Designing a minibinder for a Flavobacteriales DUF3299 protein

The target is a DUF3299 domain-containing protein from a Flavobacteriales bacterium.

Target sequence: MTKYLIIFLFLFTKTAIAQEEIDWNTLSDVEFTDVYMEEVDEYFLYPHFGPTIRQLAGKKVKIRGFVLAIDPTENYYILSKGPFSSCFFCGVGGPETIVELEMKSSKEVFIMDEVATITGILKLNSDDIYQCNYILQDAEVYLRE

Starting binder sequence: QAIYYNDGKPFLGNLKQLEIIAYLQARAEAIERGDLDEEKIFARAREIFEEYRQRPSELRAAQ

Modelled complex:
């Protein structure tokens, strides 16, 4: 009896973990419009998040990408769909191709273009022009390649 | 492809994304020159950031 209970628990654990992995196709479930913000006298692309990505907001997810070191002295990294050598792709692909990383530990160190799978709580940001549209909060390294 | 405007320059989204793109472009320039002085890269990134901000009229003209 106890042996079969342990096997049953392992099967449930595997299934639950697999449900939170998302890719860049999932992150592309967003459309943008130009919005004027009078407070700063600027036009910004405002994100209209689609139903798939909205259902993932606030959930713990895993995303594989290229880690770009923007300011390592401030522990500031982003996760990118493409490598640094394709920095034009970041701009060509638009705001949905980068994820801001709020690392749980300040001791994690990445090198430019390191490929990693990062876990964190997905935050969707529409209104704060000083954050990316996608953020992983409490982010941790799941796998380094 | 660049999504919208800025005469073939990458789209910027919001101020944070502009900051990131400006840094990445400054670093690409530095690599091409063979000079990875971080202070020079950040200074160049600030120039690129302000240059892109000085072109919001091109966005508004598209509306």
């Amino acid at each position: 009896m106890t042996k079969y209970l342990i096997i049953f628990l392992f099967l449930f654990t595997k299934t639950a973990i697999a449900q939170e992995e998302i890719d860049w196709n999932t992150l592309s479930d967003v459309e943008f419009t130009d919005v004027y913000m009078e407070e700063v006298d600027e036009y910004f692309l405002y994100p209209h998040f689609g139903p798939t990505i909205r259902q993932l907001a606030g959930k713990k997810v895993k995303i594989r990408g290229f880690v770009l070191a923007i300011d390592p002295t401030e522990n500031y990294y982003i996760l990118s769909k493409g490598p640094f050598s394709s920095c034009f792709f970041c701009g060509v692909g638009g705001p949905e191709t980068i994820v801001e990383l709020e690392m749980k530990s300040s001791k994690e160190v990445f090198i430019m273009d390191e490929v990693a799978t990062i876990t964190g709580i997905l935050k969707l940001n529409s209104d704060d022009i000083y954050q990316c549209n996608y953020i992983l909060q409490d982010a941790e390294v799941y796998l380094r390649e | 492809q660049a999504i919208y405007y800025n005469d073939g320059k990458p789209f910027l989204g919001n101020l944070k994304q502009l900051e990131i793109i400006a840094y990445l472009q400054a670093r690409a320039e530095a690599i091409e020159r063979g000079d990875l002085d971080e202070e020079k890269i950040f200074a160049r990134a600030r120039e690129i950031f302000e240059e892109y901000r000085q072109r919001p009229s091109e966005l508004r003209a598209a509306q």

All structures and binding effects described here are predicted by computation, and none was measured in a laboratory.

What happens if we mutate the binder's Gln1 to Trp, at the tip of the chain?

Prediction: The mutation is tolerated, with no clear gain, and the starting design stays. Gln1 has no lasting contact with the target, whereas tryptophan rests against the target's Phe89. A chain end may be too mobile to profit from this aromatic pairing.

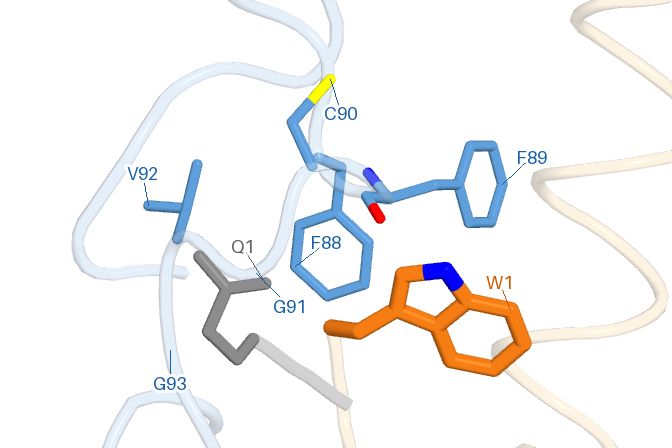
Gln1 to Trp near target Phe88, Phe89 and Cys90, with the old binder overlaid on the new pose, the old side chain gray, the new one orange and target residues blue. These views use one predicted model apiece and draw its polar contacts as dashes; the text follows the consensus of the predictions, so the two can differ.

How does the binder fare with Leu15 to Val, Lys16 to Leu and Leu24 to Gln, all in its first helix?

Prediction: We expect a far weaker binder, so the mutations are dropped. Originally, Leu15 touches the target's Phe44, Ile129 and Tyr130, Lys16 lies along target Tyr76, Tyr130 and Gln131, and Leu24 meets target Ile70 and Phe84. The variant cannot be placed reliably. Disrupted packing is a plausible cause, but this round cannot apportion the blame.

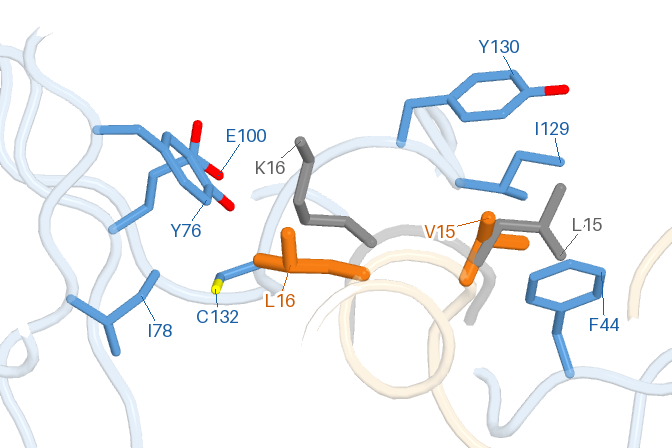
Lys16 to Leu and Leu15 to Val, with target Phe44, Tyr76, Ile129 and Tyr130.

What about Lys16 to Phe and Gln17 to Tyr in the first helix, with Arg53 to Asn in the second?

Prediction: This combination is predicted to be severely damaging and is set aside. It replaces the lysine beside target Tyr76 and Tyr130, the glutamine that hydrogen bonds to target Asn133, and the arginine that forms a salt bridge with target Glu42. No dependable pose emerges, and any of these changes could be responsible.

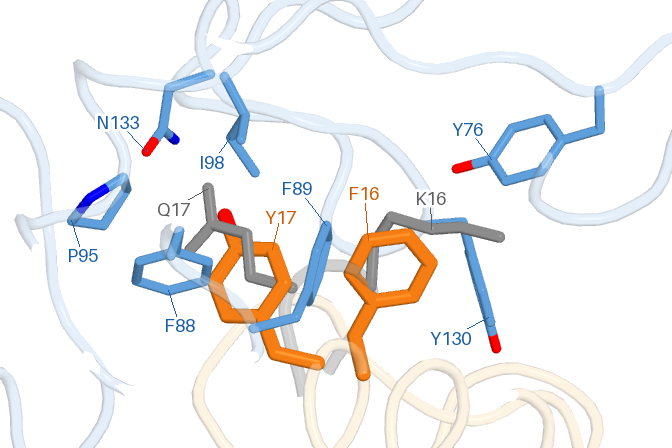
Lys16 to Phe and Gln17 to Tyr, with target Tyr76, Pro95, Tyr130 and Asn133.

Suppose the only mutation is Leu24 to His, in the first helix. What follows?

Prediction: A much weaker binder is expected, and leucine stays. Leu24 sits against the target's hydrophobic Ile70 and Phe84, while the histidine variant has no trustworthy placement. A flat, polar ring probably matches neither the shape nor the chemistry of this patch.

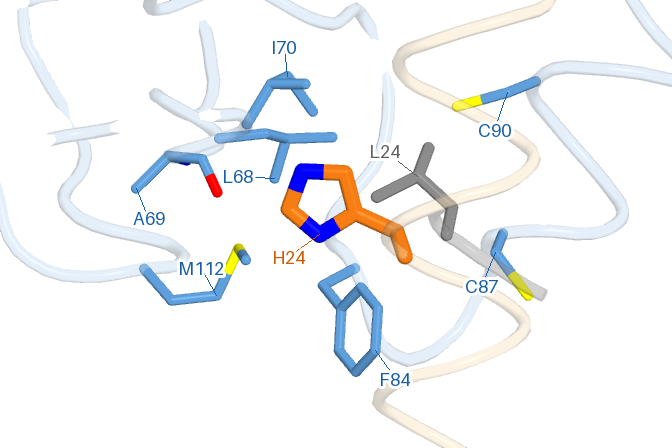
Leu24 to His, overlaid on the earlier design's pose, with target Leu68, Ile70 and Phe84.

What does Tyr4 to Asp do in the binder's first strand?

Prediction: It is predicted to be tolerated but brings no advantage, so we keep the starting design. Trading an aromatic ring for a short acid is a big chemical change, yet neither residue holds a steady contact with the target here, which may be why it matters so little.

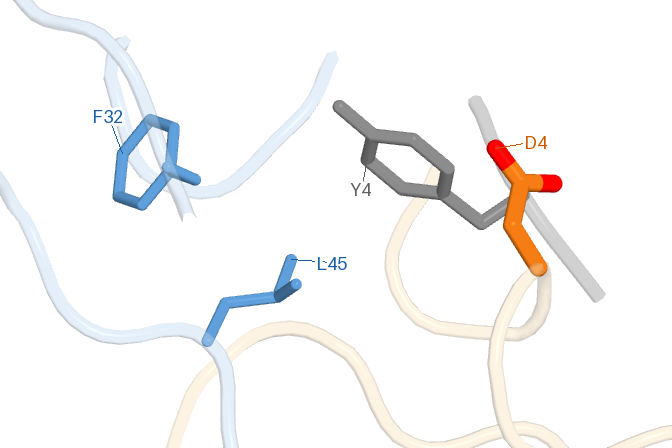
Tyr4 to Asp, with target Phe32 and Leu45.

And Asn14 to Leu, in the loop leading into the first helix?

Prediction: The mutation comes out as highly damaging and is not kept. Asn14 leans on the target's Ile129 and hydrogen bonds to the backbone of target Gln131. Leucine is similar in size, but its side chain cannot make that bond. This loss is a likely explanation, although the variant's pose is too uncertain to inspect.

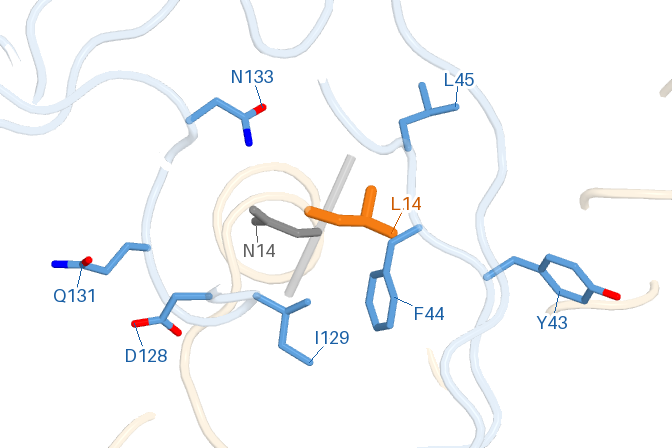
Asn14 to Leu, overlaid on the earlier design's pose, with target Ile129, Gln131 and Asn133.

What should we expect from the first helix's Lys16 to Leu on its own?

Prediction: This too is expected to be a far weaker binder, so lysine remains. Lys16 lies against target Tyr76, Tyr130 and Gln131, and its backbone hydrogen bonds to that of target Ile129. With leucine, no reliable complex is modelled. A long, flexible chain with a charged tip may suit the tyrosine rings better than a branched or bulky hydrophobe. This mutation alone could account for the second round's result, though that does not clear its companions.

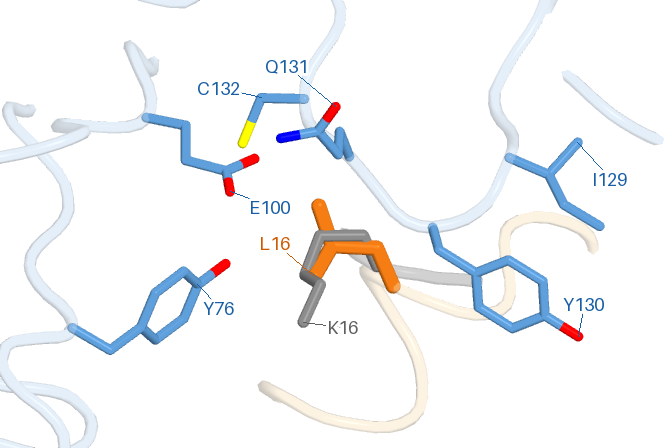
Lys16 to Leu, with target Tyr76, Glu100, Tyr130 and Gln131.

How does the design respond to Pro56 to His, in the second helix?

Prediction: The mutation is predicted to be advantageous and gives the best design so far. Proline touches the target's Glu42, whereas histidine settles against target Tyr43. Elsewhere, binder Arg27 gains a hydrogen bond to the backbone of target Ala69, and binder Ala28 meets target Phe84. The benefit may come from pairing the rings, from relieving the helix of a proline, or both.

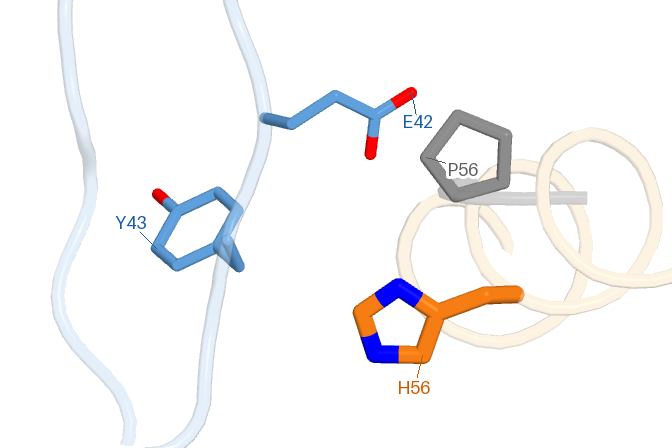
Pro56 to His, with target Glu42 and Tyr43.

With His56 carried forward, what comes of Ile3 to Met in the binder's opening loop?

Prediction: Binding is expected to stay about the same, and Ile3 is retained. Isoleucine only grazes the target's Phe89, and methionine finds no steady partner. Binder Lys16 picks up target Cys132, while binder Phe11 and Arg27 lose touch with target Pro95 and Phe84, respectively. Position 3 appears peripheral.

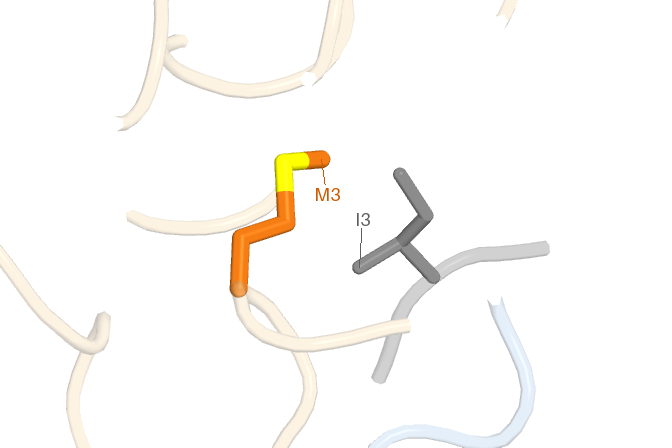
Ile3 to Met, with the old binder overlaid on the new pose and no target residue near enough to draw.

What if Ala28, in the first helix, goes to Tyr?

Prediction: Ala28 to Tyr is tolerated, without displacing the best design so far. Alanine already touches the target's Phe84. Tyrosine keeps that contact and reaches target Cys87, while binder Tyr4 meets target Gly94. There seems to be room for a ring, but the added contacts yield no clear predicted benefit.

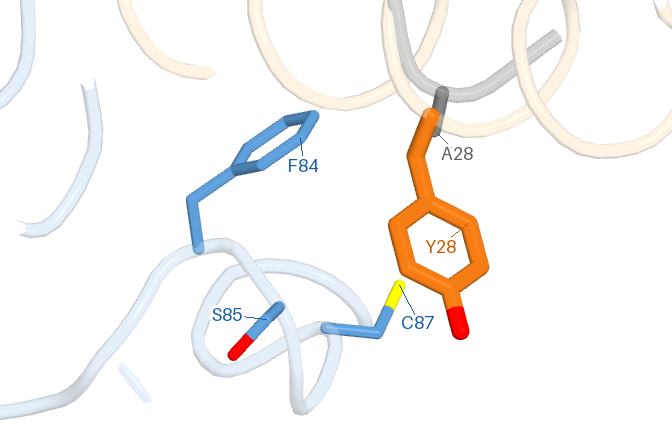
Ala28 to Tyr, with target Phe84, Ser85 and Cys87.

Where does Leu24 to Ile, in the same helix, leave us?

Prediction: It is predicted to be very damaging and is discarded. In the best design so far, Leu24 nestles among the target's Leu68, Ile70, Phe84 and Phe89, but the isoleucine variant finds no convincing pose. Isoleucine is just as large and also hydrophobic, but branches closer to the backbone, which suggests that this site depends on shape.

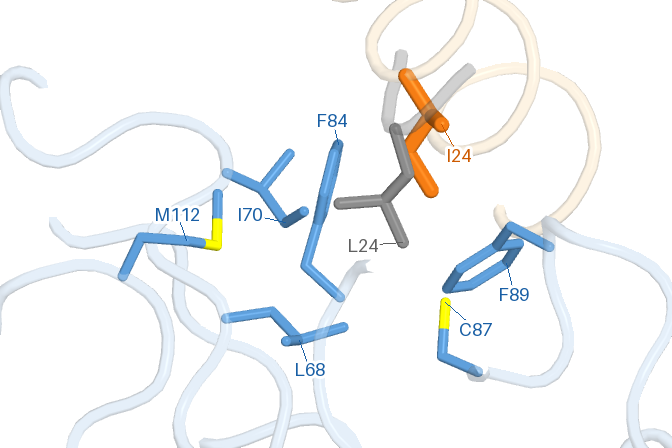
Leu24 to Ile, with target Leu68, Ile70, Phe84 and Phe89.

And how does Leu24 to Trp compare with the best design so far?

Prediction: The variant is expected to bind far more weakly, so Leu24 stays. Of leucine's partners on the target, tryptophan keeps only Phe84. Binder Gln17 loses its hydrogen bond to target Asn133, and binder Arg27 loses its hold on target Ala69 and Phe84. New contacts, from binder Gln17 to target Ile98 and binder Tyr23 to the backbone of target Ile70, do not compensate. The large ring probably fits poorly and shifts the helix.

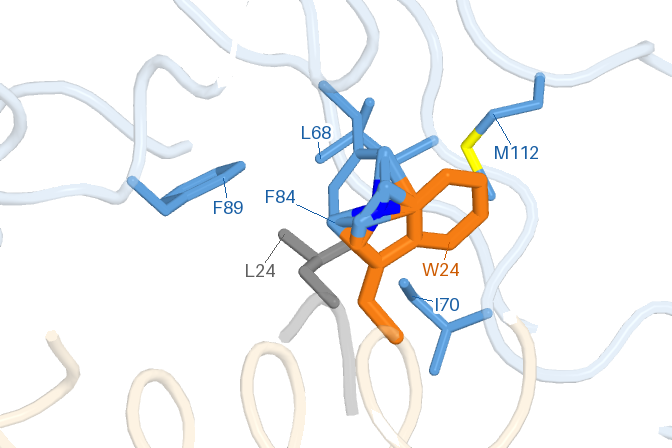
Leu24 to Trp, with target Leu68, Ile70, Phe84 and Phe89.

What is the effect of Phe42 to Arg, in the second helix?

Prediction: We expect a stronger binder, and this becomes the best design so far. Phenylalanine merely brushes the target's Ile70 and Asp71. Arginine hydrogen bonds to the backbone of that isoleucine and lies against the aspartate in a salt bridge. A positive hydrogen bond donor plausibly suits this acidic spot better than a nonpolar ring. Meanwhile, binder Tyr4 gains target Leu45 and Gly94, as binder Phe11 leaves target Pro95 and binder Arg27 loses its bond to target Ala69.

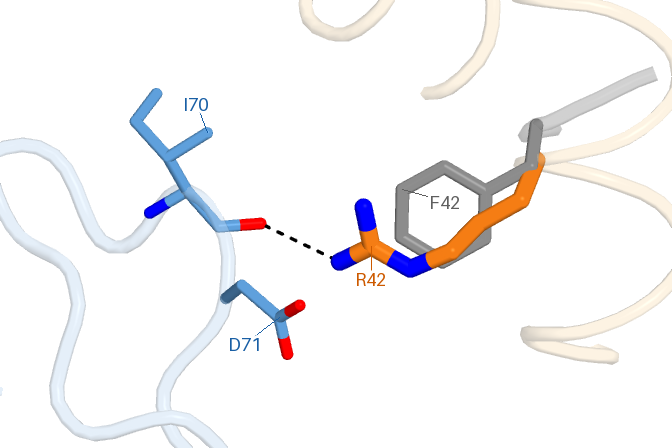
Phe42 to Arg, with target Ile70 and Asp71.

With Arg42 and His56 in place, what does Phe11 to Val do in the second strand?

Prediction: The mutation is predicted to be neutral and is not adopted. Valine keeps phenylalanine's contacts with target Asp34 and Leu45 and adds target Tyr43. Binder Tyr4 and Asn6 gain hydrogen bonds to the target's Gly93 backbone and Asp34, respectively. However, binder Gln17 loses its bond to target Asn133, and binder Ile21 and Gln25 leave target Phe89. The gains and losses may cancel.

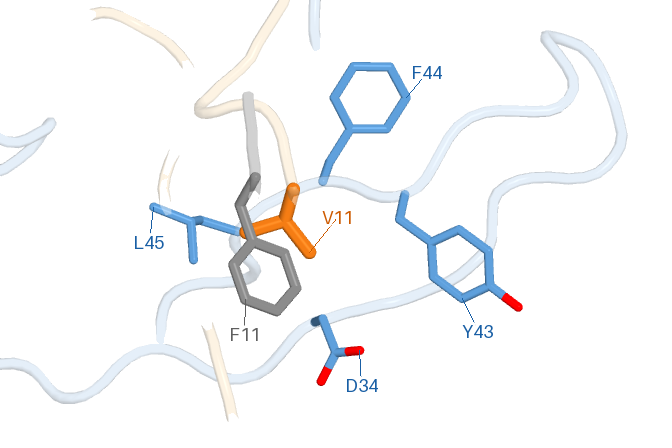
Phe11 to Val, with target Asp34, Tyr43, Phe44 and Leu45.

What happens when we combine Asn6 to Val in the first strand, Phe11 to Val in the second and Gly13 to Pro in the following loop?

Prediction: Together they are predicted to be advantageous, and all are carried forward. Asn6 has no steady partner, whereas Val6 rests on target Thr33 and Asp34. Val11 touches target Phe44 as well as Asp34 and Leu45. Pro13 only skims the target and loses glycine's backbone hydrogen bond with target Leu45, but in this design the backbone of binder Leu12 bonds to that residue. Binder Tyr4 also bonds to the target's Gly93 backbone, and binder Gln17 reaches target Cys132.

Valine favors strands and proline restricts a loop, so the mutations may steady this segment against the target. Val11 alone makes no clear difference, which suggests that Val6, Pro13 or the combination matters.

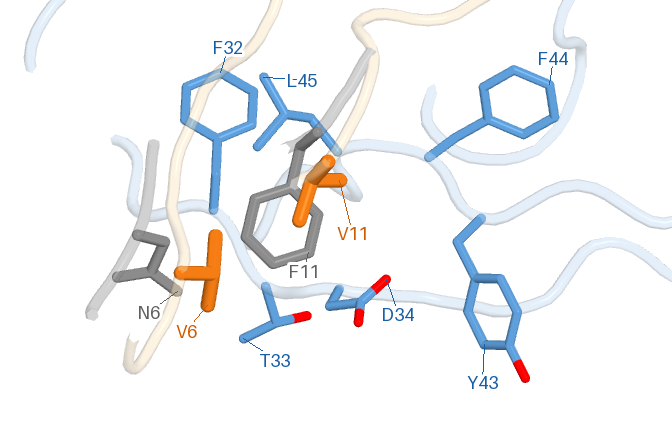
Phe11 to Val and Asn6 to Val, with target Thr33, Asp34, Phe44 and Leu45.

How does Arg60 to Lys, in the second helix, turn out?

Prediction: It is tolerated, with about the same expected binding, and arginine stays. Arg60 forms a salt bridge with target Asp34, while lysine instead engages target Asp41 through a salt bridge and a hydrogen bond to its backbone. Both touch target Tyr43. Binder Lys9 takes over the bridge to target Asp34, and binder His56 loses a hydrogen bond to target Glu42. This acidic surface seems to accept alternative pairings.

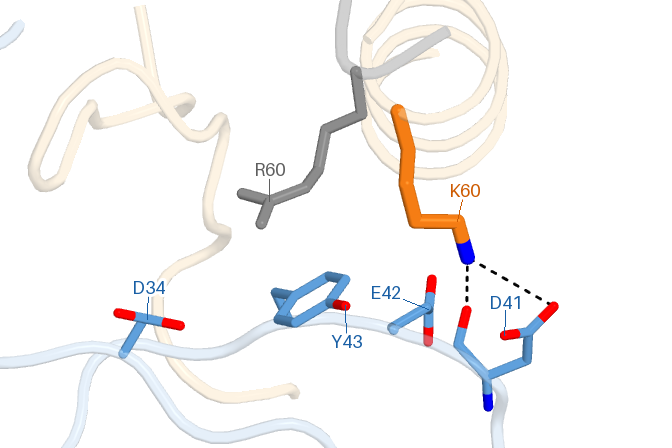
Arg60 to Lys, with target Asp34, Asp41, Glu42 and Tyr43.

The best design overall carries Asn6 to Val, Phe11 to Val, Gly13 to Pro, Phe42 to Arg and Pro56 to His. It is expected to be a far stronger binder than the start, and its interface is modelled with confidence.

Final binder sequence: QAIYYVDGKPVLPNLKQLEIIAYLQARAEAIERGDLDEEKIRARAREIFEEYRQRHSELRAAQ

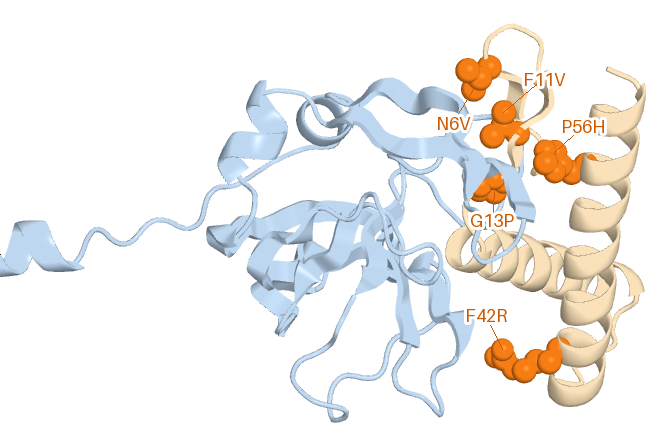
The whole final complex, with the target pale blue, the binder pale orange and side chains that differ from the start as orange spheres.

So what does this target want from a binder? The predictions favor a helix that presents leucine at position 24 to the target's Ile70, Phe84 and Phe89. Near the start of that helix, they favor Asn14 bonding to the target's Gln131 backbone and Lys16 lying along target Tyr130. Binder Leu15 and Gln17 add packing and a hydrogen bond, although neither is tested alone.

Around this core, the predictions favor arginine at 42 beside target Asp71, histidine at 56 near target Glu42 and Tyr43, and Val6, Val11 and Pro13 as a set, facing the target strands that carry Asp34 and Leu45. Either arginine or lysine serves at binder position 60, and aromatic rings at 1 or 28 offer no clear gain. The changes to avoid, by these predictions, are leucine in place of the binder's Asn14 or Lys16, and a polar, differently branched or bulkier side chain in place of its Leu24.